# Minibinder variants against a cyclophilin-like domain

The target is a cyclophilin-like domain-containing protein from Reinekea blandensis.

Target sequence: MRRPLPIFALAVSLLLAASAWTQETLVMTQPQHLLLQFDGQEIAIELDESATVDSLLAALPLTLTFEDYAGKEKIAHPDIQWDTADAPAGYDPSVGDLTVFAPWGNLALFYGEQSYARGLVYLGKIVRGADQVSTLDQVAQVTLVLAP

Starting binder sequence: DDDFDKVEVSKLNEVVIDLPANSKLIVDLDGIEATLEYDEDDTEPKWVVVTNDDGITLVAFLEDGEVVFTLPTVAGNPGLDPDEPVPVYYRIEQ

In silico complex, binder last:
Amino acid sequence: MRRPLPIFALAVSLLLAASAWTQETLVMTQPQHLLLQFDGQEIAIELDESATVDSLLAALPLTLTFEDYAGKEKIAHPDIQWDTADAPAGYDPSVGDLTVFAPWGNLALFYGEQSYARGLVYLGKIVRGADQVSTLDQVAQVTLVLAP
Amino acid sequence: DDDFDKVEVSKLNEVVIDLPANSKLIVDLDGIEATLEYDEDDTEPKWVVVTNDDGITLVAFLEDGEVVFTLPTVAGNPGLDPDEPVPVYYRIEQ
Repeated sequence: MRRPLPIFALAVSLLLAASAWTQETLVMTQPQHLLLQFDGQEIAIELDESATVDSLLAALPLTLTFEDYAGKEKIAHPDIQWDTADAPAGYDPSVGDLTVFAPWGNLALFYGEQSYARGLVYLGKIVRGADQVSTLDQVAQVTLVLAP
Repeated sequence: DDDFDKVEVSKLNEVVIDLPANSKLIVDLDGIEATLEYDEDDTEPKWVVVTNDDGITLVAFLEDGEVVFTLPTVAGNPGLDPDEPVPVYYRIEQ
């Protein structure tokens, strides 16, 4: 054992030099917003990032009719093939949540309290226009678009 | 039909049963049958929906060898009292 390998000292220098050249860039991911537009009103929903949300995005724009369900939900029935393979088994919705119920494939926008439900998948939450939810089932059509 | 088990399901009380790997569940709601197969190689969630003539909807969810019988409160069963028991019959074939 007469000499240390010179390669060891060179490898340390290369690591330090590489570190000096790479700056961590702040990756700014901005939430996407879904807009529900009807009768000159607008509801804005901050969307989650998931394969299930991507299924919705791929189908936009949509024109849907909403109906009231059980005094707790406004529901619509889009013709979407939902990707729920990576979704949790269920979800405990909060007031203002947009969801899909996987067995029927319907959108459900909650405005009443609901306990945990199997097959329910979170999509996003209302960030503007929550006071307009009560009127969604009173209009002939609601247009769903992605915010610019 | 001779080996059907009975459970009573309500909006408030889900019922959980075991389903052996590589077996088939037959569910009966008021004479309307549906079938759910458990292949142990499947990784995706499975369910079957049964709606009777009165519009009562049952969902049987399969995950990890357990079946949960549910009367959904989400988008289903608005005319059903929360504690009203609904008889559900099932059998398992291997």

All structures and binding outcomes here are computed predictions, not measurements.

## 1. Tryptophan 47 to isoleucine

As a result of changing binder tryptophan 47 to isoleucine, much predicted affinity is lost. On strand 5, Trp47 rests against target Ala102 and Pro103; with isoleucine, the binder cannot be placed reliably. The smaller, branched side chain probably cannot cover this loop as the broad indole does. The starting design remains the running best.

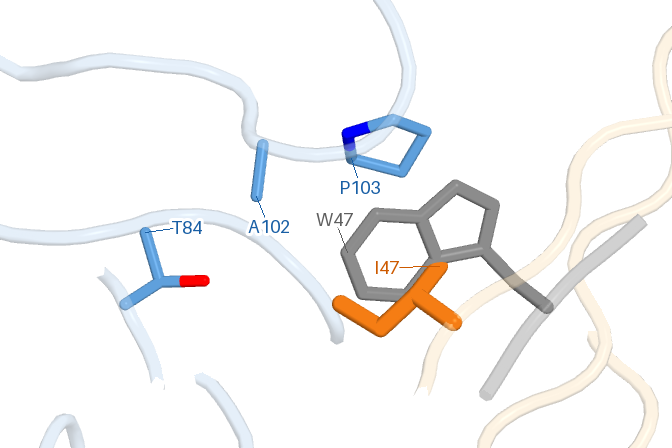
Tryptophan 47 (gray) to isoleucine (orange), with target Thr84, Ala102 and Pro103 (blue). Dashes in these pictures mark polar contacts in a single prediction; the text goes by what most predictions agree on, which may be fewer bonds.

## 2. Proline 78 to glutamate

Looking at binder proline 78 to glutamate, the computed binding verdict is neutral. This loop position still touches target Tyr69 and adds a hydrogen bond to the target's Ala70 backbone, while binder Gly76 loses its backbone hydrogen bond to Tyr69. Gain and loss may cancel, and Pro78 stays.

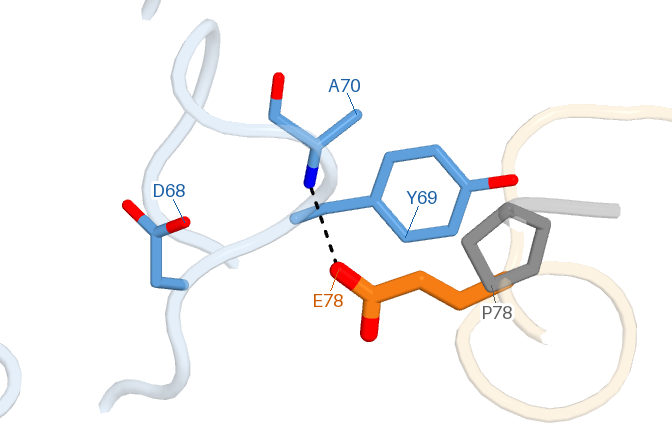
Proline 78 to glutamate, with target Asp68, Tyr69 and Ala70.

## 3. Phenylalanine 61 to tyrosine

The phenylalanine 61 to tyrosine variant's modelled grip on the target is far looser than before. Binder Phe61, on strand 6, lies against target Pro103, Arg118 and Gly119. The variant yields no dependable bound structure, perhaps because the added hydroxyl lacks room or a hydrogen-bonding partner. The replacement is dropped.

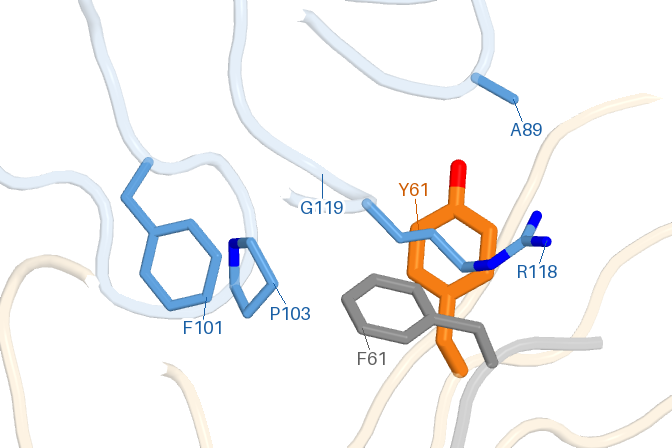
Phenylalanine 61 to tyrosine, with target Pro103, Arg118 and Gly119.

## 4. Alanine 75 to serine

From what the model says, changing binder alanine 75 to serine likely enhances binding greatly. In this loop, alanine makes nonpolar contact with target Ile75 and Trp104. Serine instead hydrogen-bonds to target Glu73 and Asn106, and its backbone also bonds to Glu73. Binder Val74 gains contact with target Ala117. The small hydroxyl appears to satisfy polar groups that a methyl cannot. This variant becomes the running best.

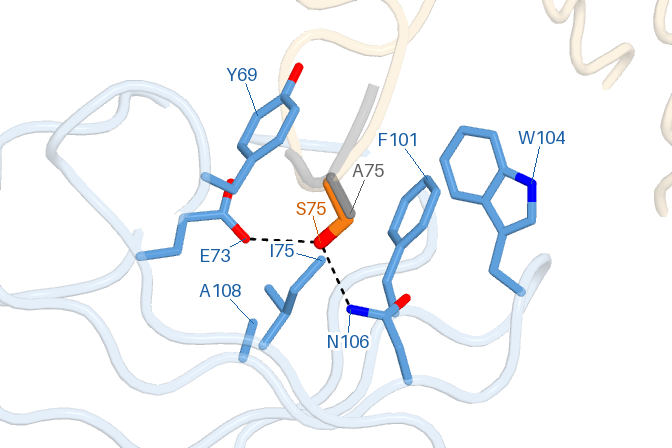
Alanine 75 to serine, with target Glu73, Ile75, Trp104 and Asn106.

## 5. Proline 78 to tyrosine

In silico, changing binder proline 78 to tyrosine should not appreciably alter affinity. Either ring leans on target Tyr69. Binder Thr73 now bonds to target Gln114 through its backbone instead of its side chain, and binder Ser75 touches target Phe101. The extra bulk seems to offer no net benefit, and proline is retained.

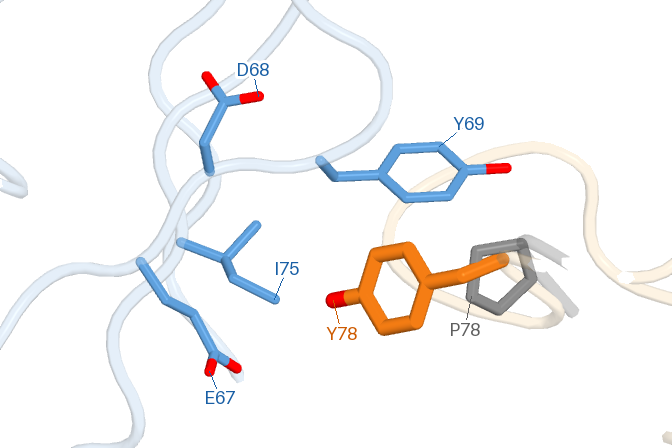
Proline 78 to tyrosine, with target Asp68, Tyr69 and Ile75.

## 6. Valine 49 to isoleucine, phenylalanine 61 to glutamine

As a result of changing binder valine 49 to isoleucine and phenylalanine 61 to glutamine, predicted affinity falls sharply. Val49, on strand 5, only grazes target Pro103 and Trp104, whereas Phe61 sits against Pro103, Arg118 and Gly119. The variant's placement is uncertain. Trading an aromatic ring for a polar amide is a plausible cause, but neither replacement is tested alone. Both are discarded.

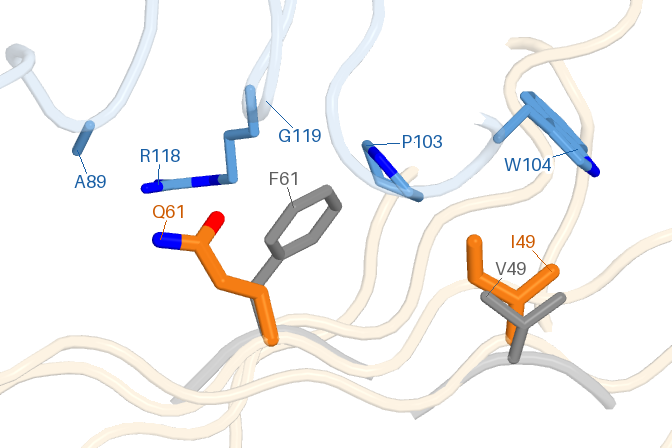
Valine 49 to isoleucine and phenylalanine 61 to glutamine, overlaid on the earlier design's pose, with target Pro103, Trp104 and Arg118.

## 7. Phenylalanine 61 to valine

Looking at binder phenylalanine 61 to valine, the predicted binding verdict is strongly unfavorable. No convincing complex emerges. Valine is nonpolar but probably too short to span target Pro103, Arg118 and Gly119. Together with the tyrosine result, this suggests a need for phenylalanine's particular shape, so Phe61 stays.

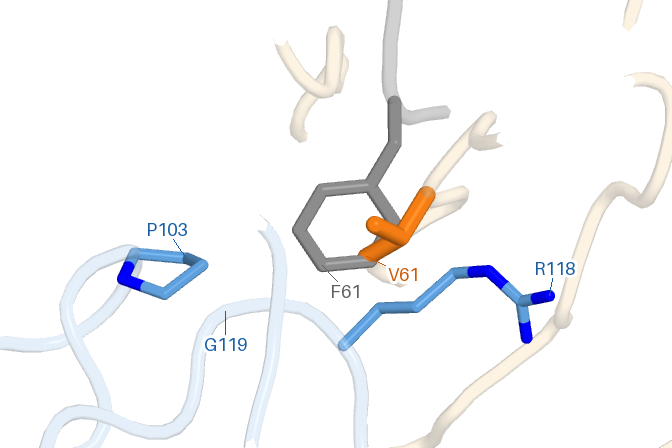
Phenylalanine 61 to valine, with target Pro103, Arg118 and Gly119.

## 8. Glycine 76 to tyrosine

The glycine 76 to tyrosine variant's computed grip is looser than before. This binder loop residue keeps its backbone hydrogen bond to target Tyr69 and now touches target Phe101 and Trp104. Trp104 gains contact with binder Val49 but loses binder Pro72. Despite its new contacts, the ring may crowd or strain a loop suited to glycine. The running best is unchanged.

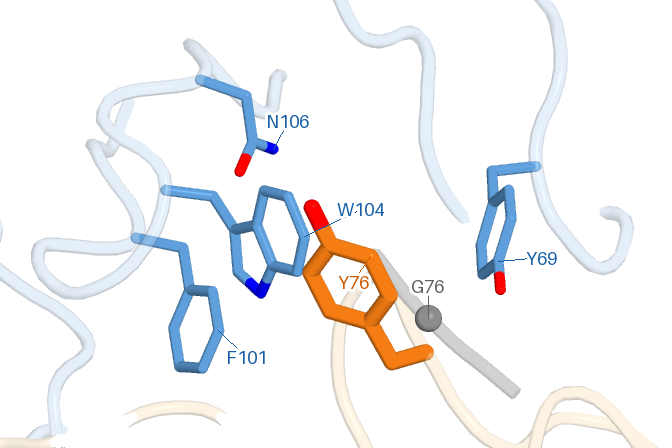
Glycine 76 to tyrosine, with target Tyr69, Phe101 and Trp104.

## 9. Glutamate 44 to glycine

From what the model says, changing binder glutamate 44 to glycine likely enhances binding. This loop position gives up its contact with target Ala85, while binder Val49 settles against target Trp104. The contacts do not clearly explain the gain, though a more flexible loop might let the neighboring strand seat better. Gly44 joins Ser75 in the running best.

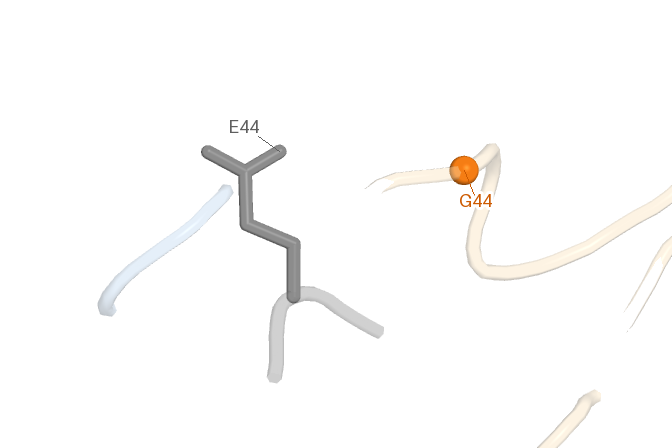
Glutamate 44 to glycine, with the old binder overlaid on the new pose.

## 10. Lysine 6 to glutamate

In silico, changing binder lysine 6 to glutamate should leave affinity about the same. Neither residue makes lasting contact with the target from this spot on strand 1, which probably explains why reversing the charge matters so little. Lys6 is retained.

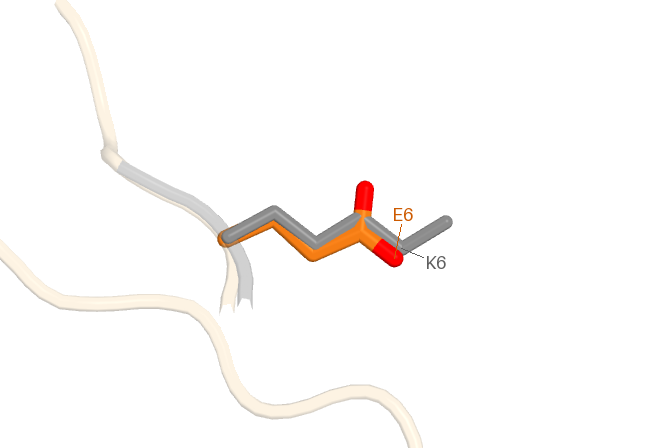
Lysine 6 to glutamate, with no target residue near enough to show.

## 11. Glutamate 14 to aspartate, phenylalanine 61 to tyrosine

As a result of changing binder glutamate 14 to aspartate and phenylalanine 61 to tyrosine, a large amount of predicted affinity is lost. Loop residue Glu14 forms a salt bridge with target Arg118, which the shorter aspartate does not maintain. Tyr61 touches target Arg118 and Gly119 but misses Pro103. Binder Val59 and Pro72 also leave target Trp104, and binder Thr73 loses its backbone hydrogen bond to target Lys72. Tyrosine alone is already costly in variant 3, so the salt bridge's share is unknown. Neither replacement is kept.

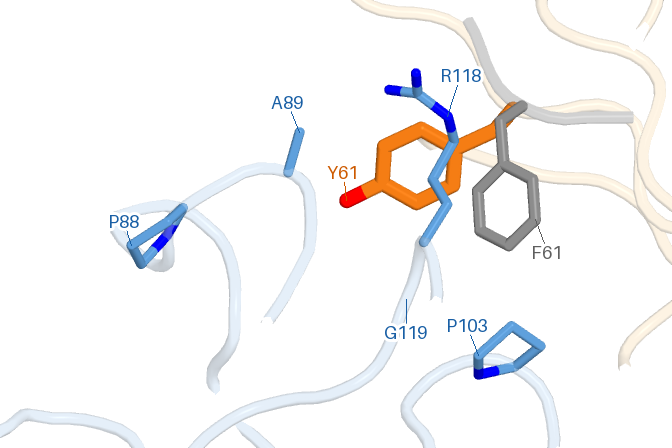
Phenylalanine 61 to tyrosine, with target Ala89, Pro103, Arg118 and Gly119.

## 12. Valine 74 to glutamine, proline 78 to tyrosine

Looking at binder valine 74 to glutamine with proline 78 to tyrosine, the modelled binding verdict is strongly unfavorable. Loop residue Val74 nestles among target Phe101, Phe110, Gln114, Ala117 and Leu120. Glutamine keeps only Phe101 of these, adding contact and a backbone hydrogen bond with target Tyr69, while position 78 shifts from Tyr69 to target Ala70. Binder Val59 leaves target Trp104, and the backbone bonds from binder Thr73 and Ser75 to target Lys72 and Glu73 disappear.

Tyr78 alone is neutral in variant 5, so the likelier cause is a polar amide at a mostly hydrophobic pocket. Both replacements are dropped.

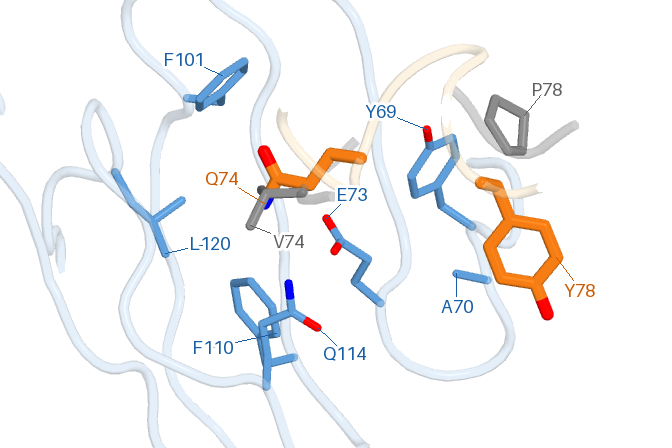
Valine 74 to glutamine and proline 78 to tyrosine, with target Tyr69, Ala70, Phe101, Phe110 and Leu120.

## 13. Proline 45 to leucine, threonine 57 to asparagine

With binder proline 45 to leucine and threonine 57 to asparagine, the variant's predicted grip is tighter than before. Loop residue Pro45 has no stable target partner, whereas leucine reaches target Ala89. On strand 6, Asn57 touches target Trp104 as threonine does. The added nonpolar contact may help, but the two contributions cannot be separated. Both enter the running best.

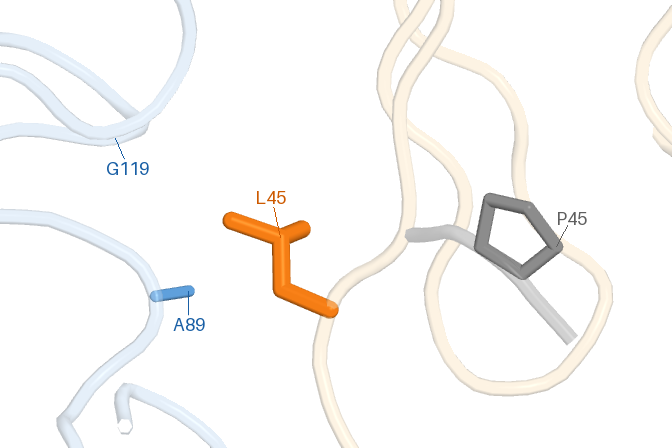
Proline 45 to leucine, with the old binder overlaid on the new pose beside target Ala89 and Gly119.

## 14. Tryptophan 47 to threonine

From what the model says, changing binder tryptophan 47 to threonine likely diminishes binding greatly. Threonine loses target Ala102 and only brushes Pro103. Binder Leu45 parts from target Ala89 and binder Thr73 loses its backbone bond to target Lys72, although binder Ser75 gains contact with target Phe101. As with isoleucine, a small side chain seems unable to replace the indole's surface. Trp47 stays.

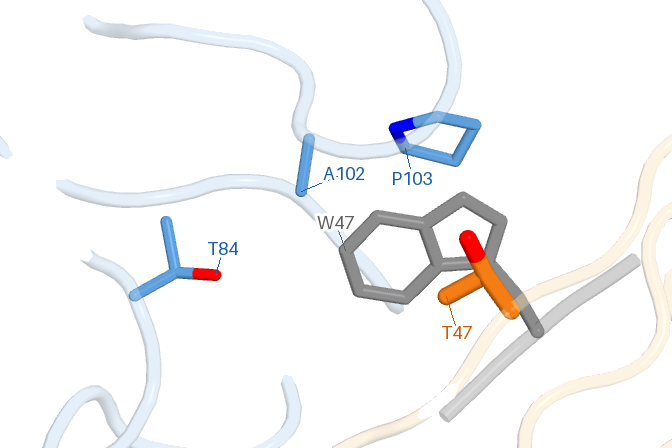
Tryptophan 47 to threonine, with target Thr84, Ala102 and Pro103.

## 15. Valine 74 to isoleucine

In silico, changing binder valine 74 to isoleucine should not noticeably alter affinity. Isoleucine keeps the pocket contacts except target Leu120 and adds a backbone hydrogen bond to target Trp104. Binder Gly44 gains a backbone bond with target Ala85, and binder Leu45 and Glu63 reach target Gly119 and Ala89, respectively. However, binder Thr73 loses its bonds to target Lys72 and Gln114, and binder Ser75 its backbone bond to Trp104. The pocket apparently tolerates a slightly larger nonpolar residue without net gain. Val74 is retained.

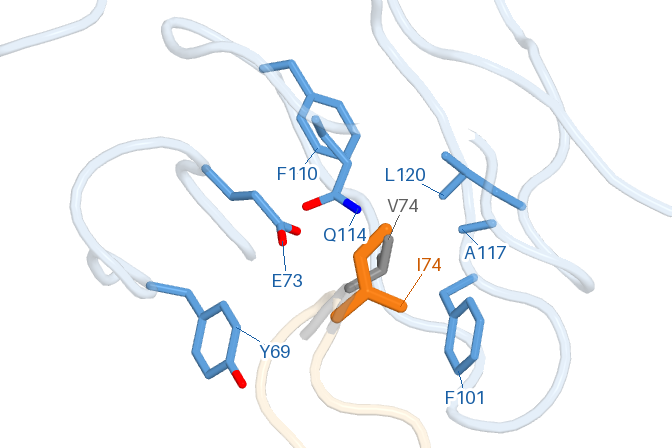
Valine 74 to isoleucine, with target Phe101, Phe110, Gln114, Ala117 and Leu120.

## The overall best design

The best design carries glutamate 44 to glycine, proline 45 to leucine, threonine 57 to asparagine and alanine 75 to serine. It is predicted to bind far better than the start, with a confidently modelled interface.

Final binder sequence: DDDFDKVEVSKLNEVVIDLPANSKLIVDLDGIEATLEYDEDDTGLKWVVVTNDDGINLVAFLEDGEVVFTLPTVSGNPGLDPDEPVPVYYRIEQ

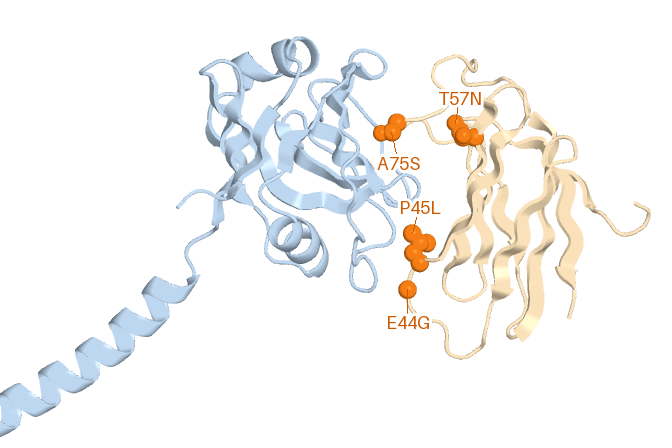
The final complex, with the target pale blue, the binder pale orange and side chains that differ from the start as orange spheres.

## What this target wants from a binder

The predictions favor two aromatic binder residues around target Pro103: tryptophan at 47, and phenylalanine at 61, which also meets target Arg118 and Gly119. In the binding loop, they favor valine or isoleucine at 74 for the pocket lined by target Phe101 and Phe110, serine at 75 to hydrogen-bond with target Glu73 and Asn106, and glycine at 76.

Binder Gly44 and the pairing of Leu45 with Asn57 bring further predicted gains. Binder Glu14 keeps its salt bridge to target Arg118, though its separate value is untested. Binder positions 6 and 78 tolerate the single replacements tried.

The predictions disfavor shrinking either aromatic anchor, adding a hydroxyl to the ring at 61, putting a bulky ring at 76 and, probably, placing a polar side chain at 74.